Fitting a nanobody to an 8-oxo-dGTP diphosphatase

The surface we are looking at belongs to an 8-oxo-dGTP diphosphatase from an unclassified Candidatus Pelagibacter. The nanobody covered a patch of strands, several surrounding loops and the edge of a helix, where greasy and charged side chains lay close together.

The target sequence was: MRVGAVAVIFDREGRVLIALRPKEDRWMPAKWALIGGKLNDGESPIQAVIREVEEETTLKIKNPTEFYISKNGEVVYFFTRDYEGNVTLDFEHDDHAWVYPENLTNYDIVPGLIDVVNRAQEVSRMYA

The starting nanobody, 112 residues long, was: EVQLVESGGGLVQAGGSLRLSCVASGITLSDWGMAWYRQPPGNERDWVATIFDEYTSYADSVKGRFTVSRDNAKNTLYLQMNSLEPEDTATYYCWDNGEDIWGQGTLVTVSS

A model of the two together, with the target as the first chain:
Amino acid sequence: MRVGAVAVIFDREGRVLIALRPKEDRWMPAKWALIGGKLNDGESPIQAVIREVEEETTLKIKNPTEFYISKNGEVVYFFTRDYEGNVTLDFEHDDHAWVYPENLTNYDIVPGLIDVVNRAQEVSRMYA
Amino acid sequence: EVQLVESGGGLVQAGGSLRLSCVASGITLSDWGMAWYRQPPGNERDWVATIFDEYTSYADSVKGRFTVSRDNAKNTLYLQMNSLEPEDTATYYCWDNGEDIWGQGTLVTVSS
Repeated sequence: MRVGAVAVIFDREGRVLIALRPKEDRWMPAKWALIGGKLNDGESPIQAVIREVEEETTLKIKNPTEFYISKNGEVVYFFTRDYEGNVTLDFEHDDHAWVYPENLTNYDIVPGLIDVVNRAQEVSRMYA
Repeated sequence: EVQLVESGGGLVQAGGSLRLSCVASGITLSDWGMAWYRQPPGNERDWVATIFDEYTSYADSVKGRFTVSRDNAKNTLYLQMNSLEPEDTATYYCWDNGEDIWGQGTLVTVSS
């Protein structure tokens, strides 16, 4: 059963979008994470990831490609290089950054973020 | 009914070990994140450990001593606590990020 959707968004330079979680949040406070959220009732994972990205960043992603599903099948991961707009964060994030994947270790990131980005890079090269 | 039920607490001497269990019913253990928290007597709830998908993270005070794990077949989250210290005395709670629900807690008392 699907519960959440997460996006790996690459810019034209191959940098990935990460955002800083609020320090007051119970879940992973003050750590850098990918953009995502829970599914609404009746929502598919692809509908959720498009909605969450727009709500959290104002970006309108296009043609997200599923590349990974979590072990219990509850979280679906998408990547895309195709988006419109500029980042404007919602209240749930304190900052954002476009980061070359090799520089992610310079950020205090949530566990597993690098592995997810590496998986996305590998699959995205097949679409290039 | 959706609930989380912790067990495995008790009295243990410093240096000892305990294994806590958190059994979920009415929901499946969430890949959207689960965590252990603890509330020492007279204090606020403190974060202990998190598991998200296959990834784990720990508070500095428990790193190297505690291990969070899950058994999906038993719908159970575990906290293995080794080298216990009196400062680990607390009521331990599991928390599910997916449903934002808490268990009722299990008391761990570490005597010197």

Numbering runs sequentially along each chain, not by an antibody scheme. Every structure and every change in binding here was predicted by a computer model, and none was measured. A script chose the replacements, and each design was built on, and compared with, the best design so far.

We began in CDR2 with T50I/T56Q, which was computed to be neutral. The binder's Thr50 had rested against target Trp27 and Met28, and isoleucine kept both while reaching target Pro111. Position 56 only grazed that proline, before and after. The extra hydrophobic contact brought no evident gain, so the starting design stayed.

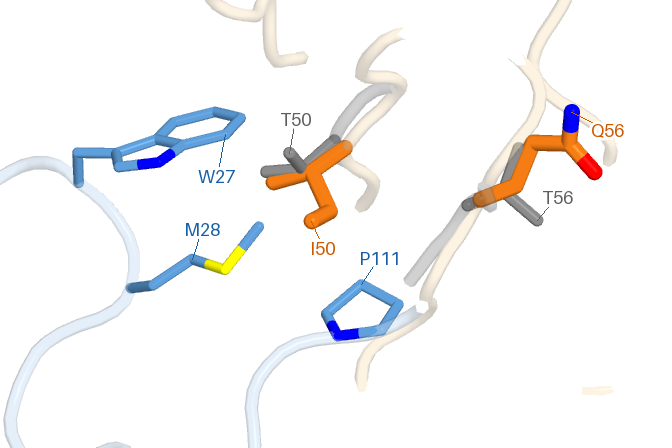
T50I/T56Q beside target Trp27, Met28 and Pro111, with old side chains in gray, new ones in orange and target residues in blue. These views use one predicted model apiece and draw its polar contacts as dashes; some don't hold up in repeat predictions, and the text doesn't count them.

D31N/Y55M, spanning CDR1 and CDR2, was computed to be strongly unfavorable. The binder's Asp31 had hydrogen-bonded to the target loop at Ser70, Asn72 and Glu74, while its Tyr55 lay against target Pro111, Gly112 and Asp115. The model could not place the variant reliably, so neither new contacts nor blame could be assigned.

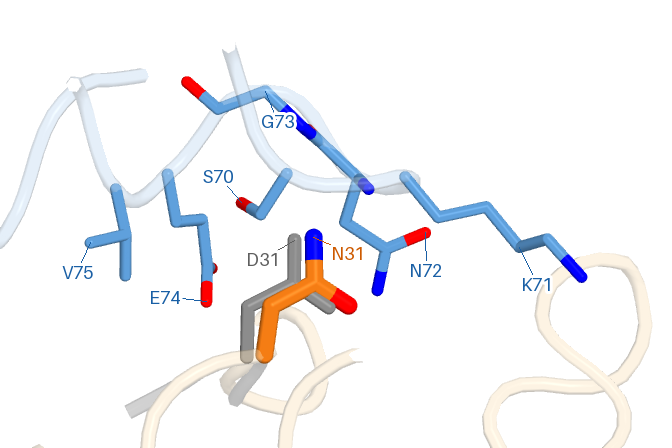
D31N, laid onto the earlier design's pose, beside the target stretch from Ser70 to Val75.

Next came Y55W/D100E, computed to be favorable. In CDR2, the larger tryptophan kept the tyrosine's contacts, reached target Val116 and hydrogen-bonded to target Asp115, as its ring NH allows. In CDR3, the longer acid moved its salt bridge from target Arg26 to Lys38. Either could have helped, and the pair became the best design so far.

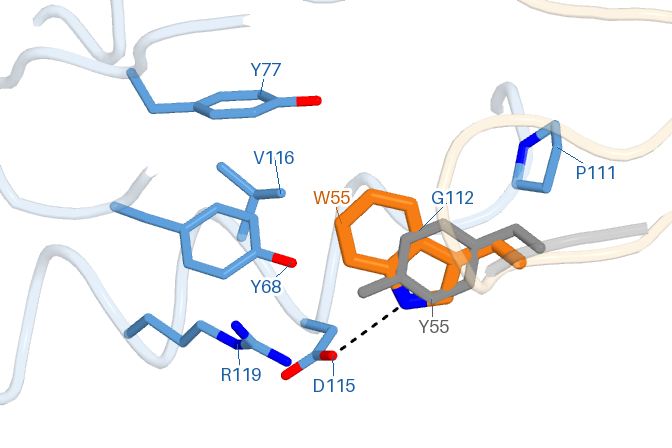
Y55W among target residues including Pro111, Gly112, Asp115 and Val116.

G98M, in CDR3, was computed to be favorable on its own. Glycine had offered just a backbone hydrogen bond to target Lys38. Methionine preserved it and settled against target Val3 and Lys38, while the binder's Trp55 picked up target Tyr68. A flexible, greasy side chain probably covered surface that glycine had left bare. We carried it forward.

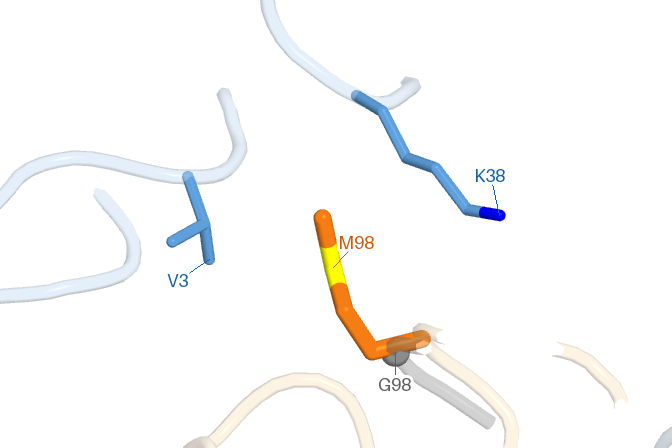
G98M with target Val3 and Lys38.

For G33S in CDR1, the computed effect was unfavorable. Glycine had hardly met target Trp27, whereas serine pressed against it and made a hydrogen bond. Despite some new packing elsewhere, the binder's Trp95 lost Trp27 and its Asp53 lost a hydrogen bond to target Tyr68. Even a small side chain here may have shifted the fit, so glycine stayed.

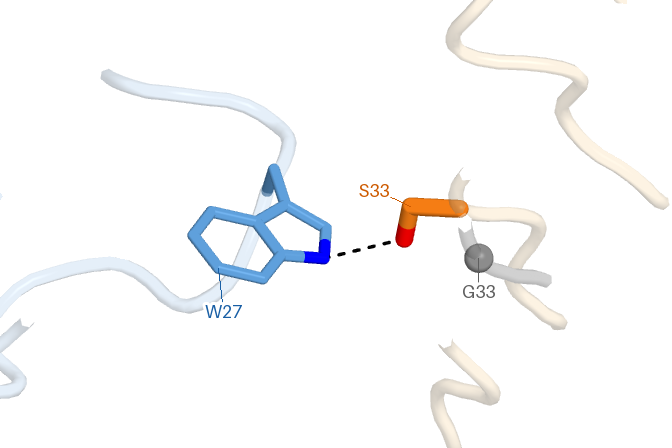
G33S next to target Trp27.

Two CDR1 replacements, S30R/M34Q, were computed to be strongly favorable. The binder's Ser30 had scarcely reached target Glu74; arginine formed a salt bridge with it and also lay against target Val3. Position 34 remained at the fringe of target Trp27. The new charge pair was the likelier explanation, though it was not tested alone. Both replacements entered the best design so far.

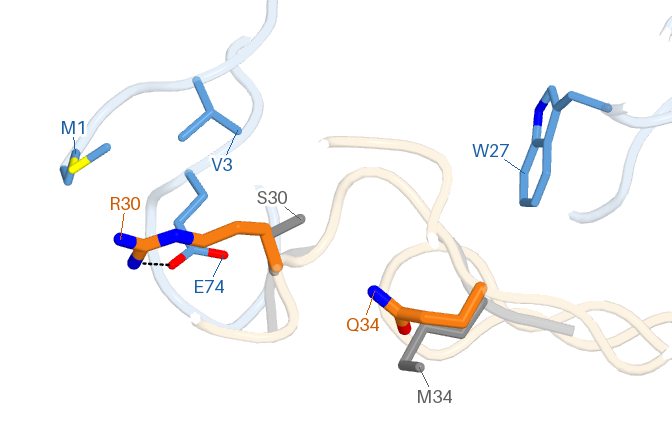
S30R/M34Q with target Met1, Val3, Trp27 and Glu74.

A35M/W55M was computed to be neutral. In CDR1, methionine made real contact with target Trp27, which Ala35 had only brushed. At binder position 55, methionine held on to target Pro111, Gly112 and Val116, but gave up Tyr68, Tyr77 and the hydrogen bond to Asp115. A gain may have offset a loss, or both may have mattered little. Neither was adopted.

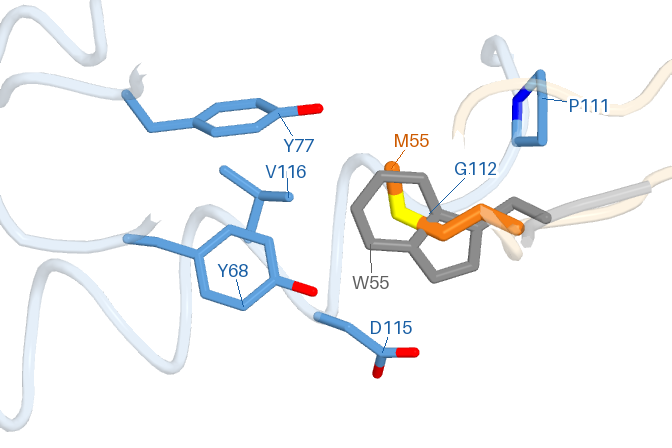
W55M facing target Tyr68, Tyr77, Pro111, Gly112, Asp115 and Val116.

The single CDR1 replacement W32S was computed to be strongly unfavorable. The binder's Trp32 had nestled among target Gly4, Val6, Gly37, Lys38 and Val75, where the glycines leave room for a broad ring. Serine made only glancing contacts, and the binder also lost interactions with target Lys31, Lys71 and Tyr77. That suggested the tryptophan anchored the wider interface.

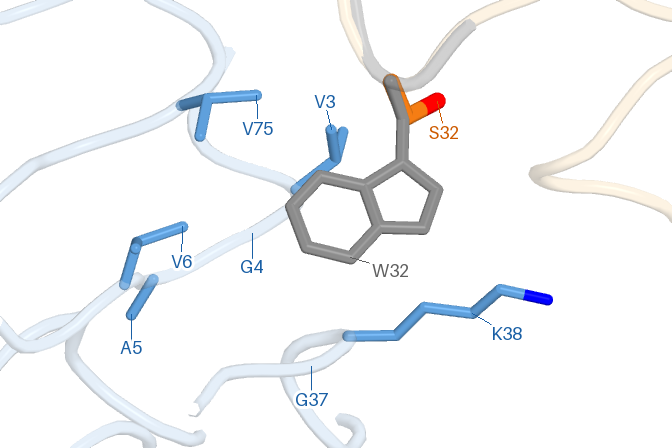
W32S among target residues including Gly4, Val6, Gly37, Lys38 and Val75.

One position earlier, D31G was computed to be unfavorable. Glycine retained the backbone hydrogen bond to target Glu74 but lost the aspartate's bonds and packing at target Ser70 and Asn72. Those interactions apparently outweighed any repulsion between the binder's acid and Glu74, and we kept the aspartate.

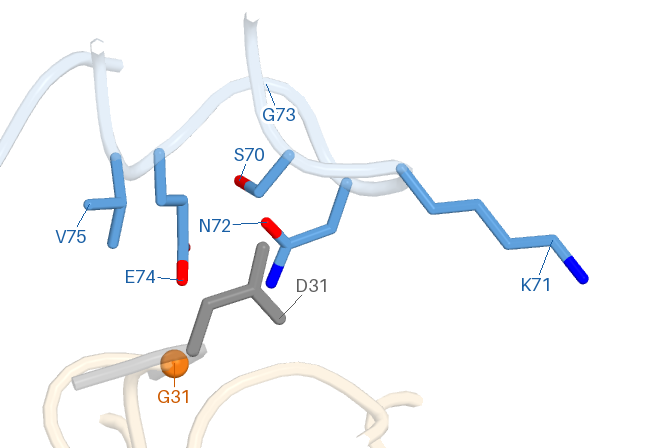
D31G against the target stretch from Ser70 to Val75.

Back in CDR2, the computed effect of W55R was strongly unfavorable. You might have expected arginine to pair with target Asp115, but no salt bridge appeared. It touched target Pro111 and Gly112 and lost both tyrosines, Val116 and the hydrogen bond. A charged group was probably a poor match for this largely hydrophobic patch.

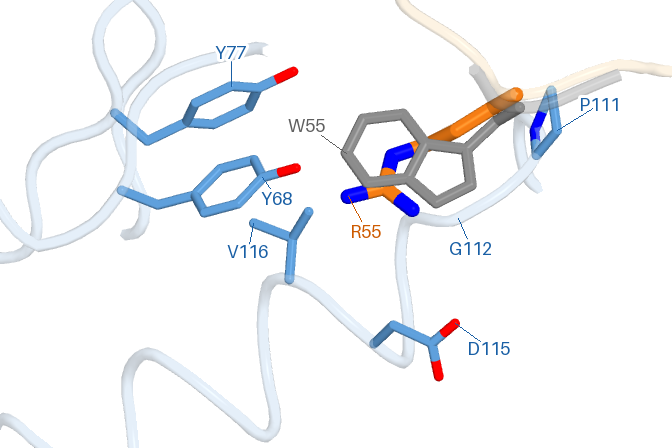
W55R with target Tyr68, Tyr77, Pro111, Gly112, Asp115 and Val116.

D31R/W32Y, changing two CDR1 neighbors, was computed to be strongly unfavorable, and no trustworthy binding arrangement emerged. It exchanged the acid that gripped the target's Ser70 loop for a long base, and the ring beside target Gly37 for a smaller one. Either could have been responsible.

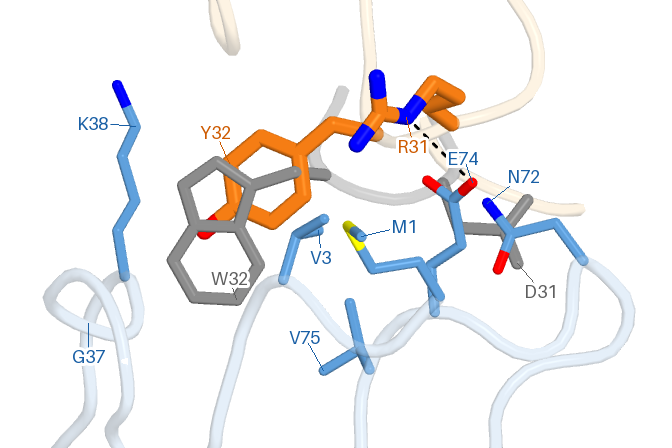
D31R/W32Y near target residues including Gly37, Lys38, Asn72, Glu74 and Val75.

With D31R/W55V, the change was likewise computed to be strongly unfavorable, again without a dependable pose. Valine was presumably too short to span the target tyrosines and helix as Trp55 had. Arginine at binder position 31 was common to both designs, which made it suspect without isolating its effect.

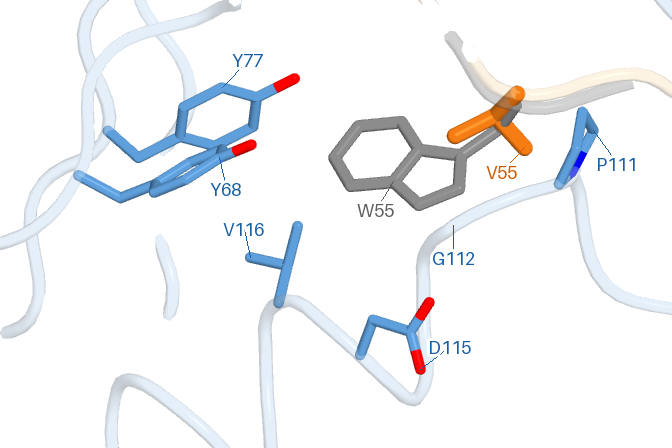
W55V, laid onto the earlier design's pose, near target Tyr68, Tyr77, Pro111 and Asp115.

R30G/W55N was computed to be unfavorable. Glycine at binder position 30 gave up the salt bridge to target Glu74 and the contact with Val3. The small, polar asparagine at 55 retained only target Pro111 and Gly112. Both sites lost contacts, so the cost could not be divided between them.

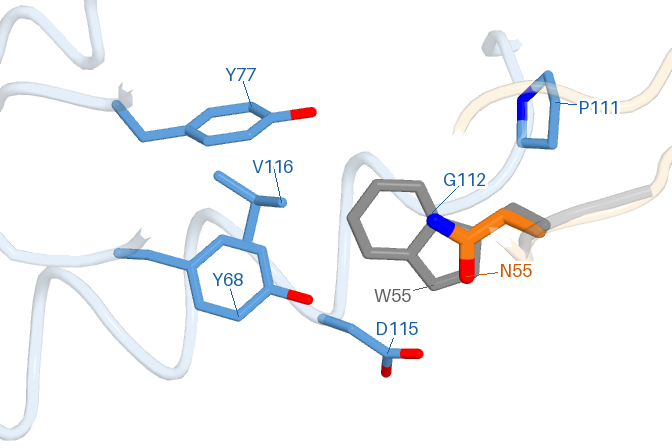
W55N with target Tyr68, Tyr77, Pro111, Gly112, Asp115 and Val116.

Then came A35W/F52I, in CDR1 and CDR2, computed to be unfavorable. The bulky tryptophan found no stable target contact, and isoleucine touched target Pro111 where the binder's Phe52 had touched Trp27. The binder's Thr50 and Asn97 also let go of Trp27, and its Trp95 lost target Arg26. The pair seemed to loosen the hold on that loop.

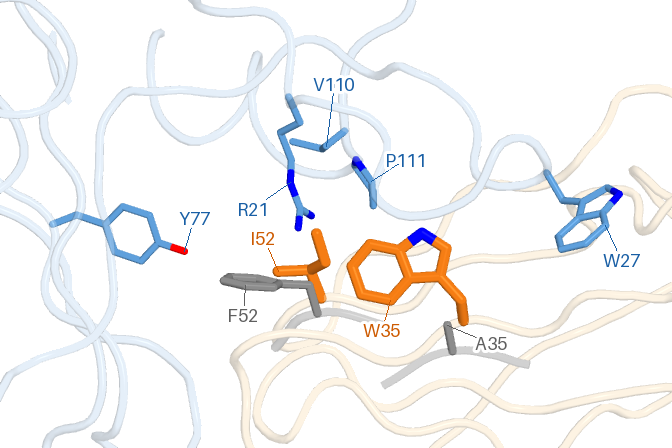
A35W/F52I with target residues including Trp27, Tyr77 and Pro111.

R30K/N97F was computed to be strongly unfavorable. Lysine kept the positive charge at binder position 30, yet lost the salt bridge to target Glu74 and the contact with Val3. In CDR3, phenylalanine preserved Asn97's contact with target Trp27 and backbone bond to Lys38, and added Arg26. However, the binder's Trp32 lost target Val6 and its Thr50 lost Trp27. Lysine's shorter reach, crowding by the ring, or both may have been the cause.

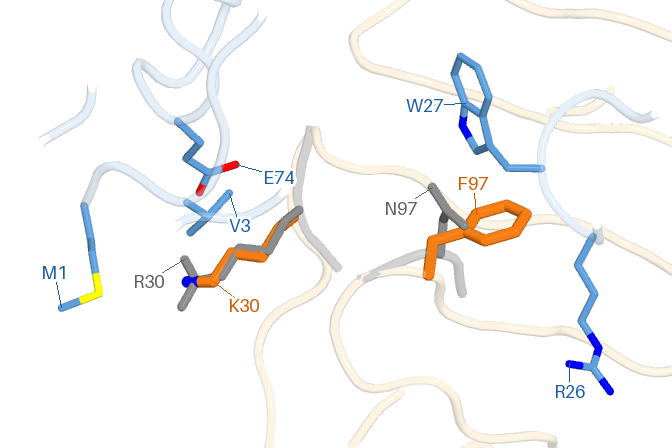
R30K/N97F with target Met1, Val3, Arg26, Trp27 and Glu74.

For A35E/S57N, the computed result was strongly unfavorable. Glutamate came up against target Trp27, which alanine had only skimmed, while position 57 in CDR2 stayed on target Pro111. The binder's framework Trp47 lost target Lys31. These modest contact changes did not explain so large a drop, though burying an unpaired charge was one possibility.

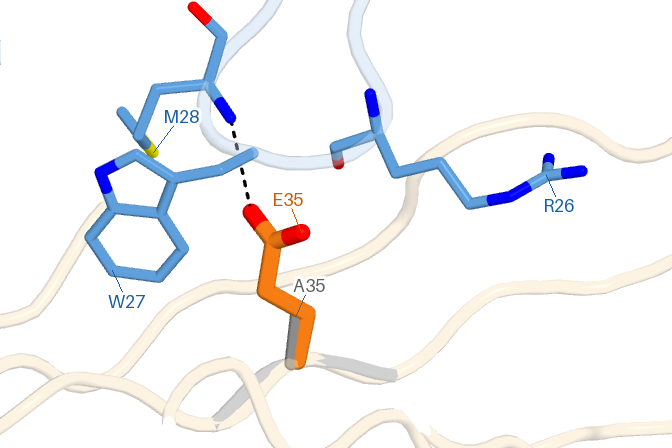
A35E beside target Arg26, Trp27 and Met28.

D53N/N97M, in CDR2 and CDR3, was computed to be strongly unfavorable. At binder position 53, asparagine traded the aspartate's bond to the backbone of target Lys71 for one to Tyr77. Methionine at 97 stayed on target Trp27 but lost the backbone bond to Lys38. The binder's Glu54 also lost its salt bridge to Lys71, and its Trp55 the bond to target Asp115. This suggested a rearranged polar network that the new contacts did not make up for.

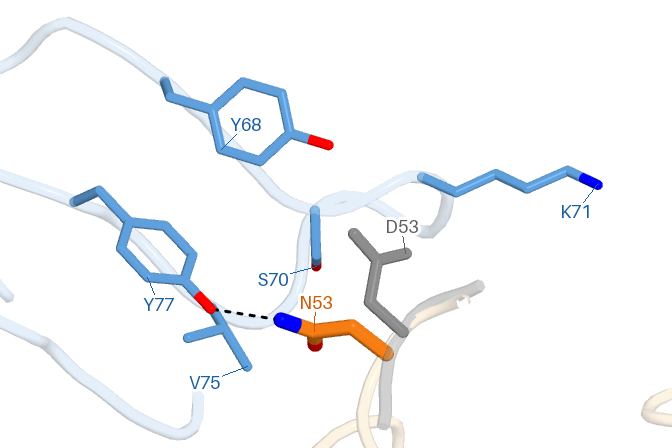
D53N with target Tyr68, Ser70, Lys71, Val75 and Tyr77.

D31E, in CDR1, was computed to be neutral. Like aspartate, glutamate hydrogen-bonded to target Ser70, and it bonded to the target backbone at Lys71, Asn72 and Glu74. The loop apparently accommodated a carboxylate of either length, and with no gain, aspartate remained.

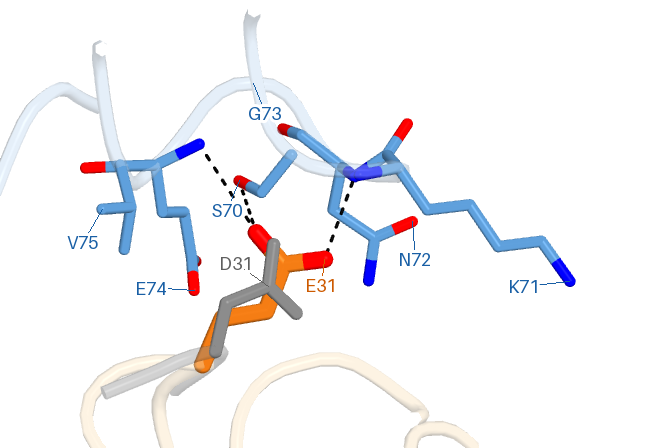
D31E against the target stretch from Ser70 to Val75.

The best design overall therefore carried S30R/M34Q/Y55W/G98M/D100E. Its modelled interface was confident, and its predicted binding was much better than that of the start.

Its sequence was: EVQLVESGGGLVQAGGSLRLSCVASGITLRDWGQAWYRQPPGNERDWVATIFDEWTSYADSVKGRFTVSRDNAKNTLYLQMNSLEPEDTATYYCWDNMEEIWGQGTLVTVSS

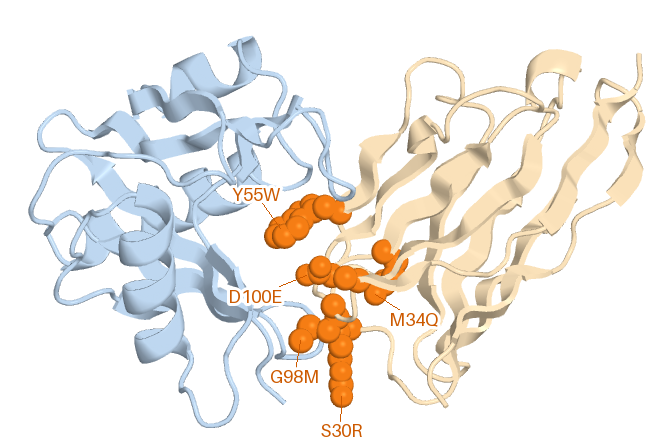
The whole final complex, with the target in pale blue, the binder in pale orange and the side chains that differ from the start as orange spheres.

So what did this target want from a binder? In CDR1, the predictions favored tryptophan at 32 to fill the space by target Gly4 and Gly37, an acid at 31 to hydrogen-bond to the Ser70 loop, and arginine at 30 to reach Glu74. In CDR2, they favored a large hydrophobic side chain at 55, between the target's tyrosines and its helix: tryptophan, although methionine was tolerated alongside A35M. In CDR3, they favored methionine at 98 against target Val3 and Lys38. Gln34 and Glu100 came with improvements but were never tested separately.

The predictions argued against serine at binder positions 32 and 33, glycine at 31 and arginine at 55. Paired replacements also counseled caution with arginine at 31, tryptophan or glutamate at 35, and changes to the binder's Phe52, Asp53 and Asn97. Above all, they favored added contacts that left the existing hold intact, since several designs that gained contacts around target Trp27 lost others and fared worse.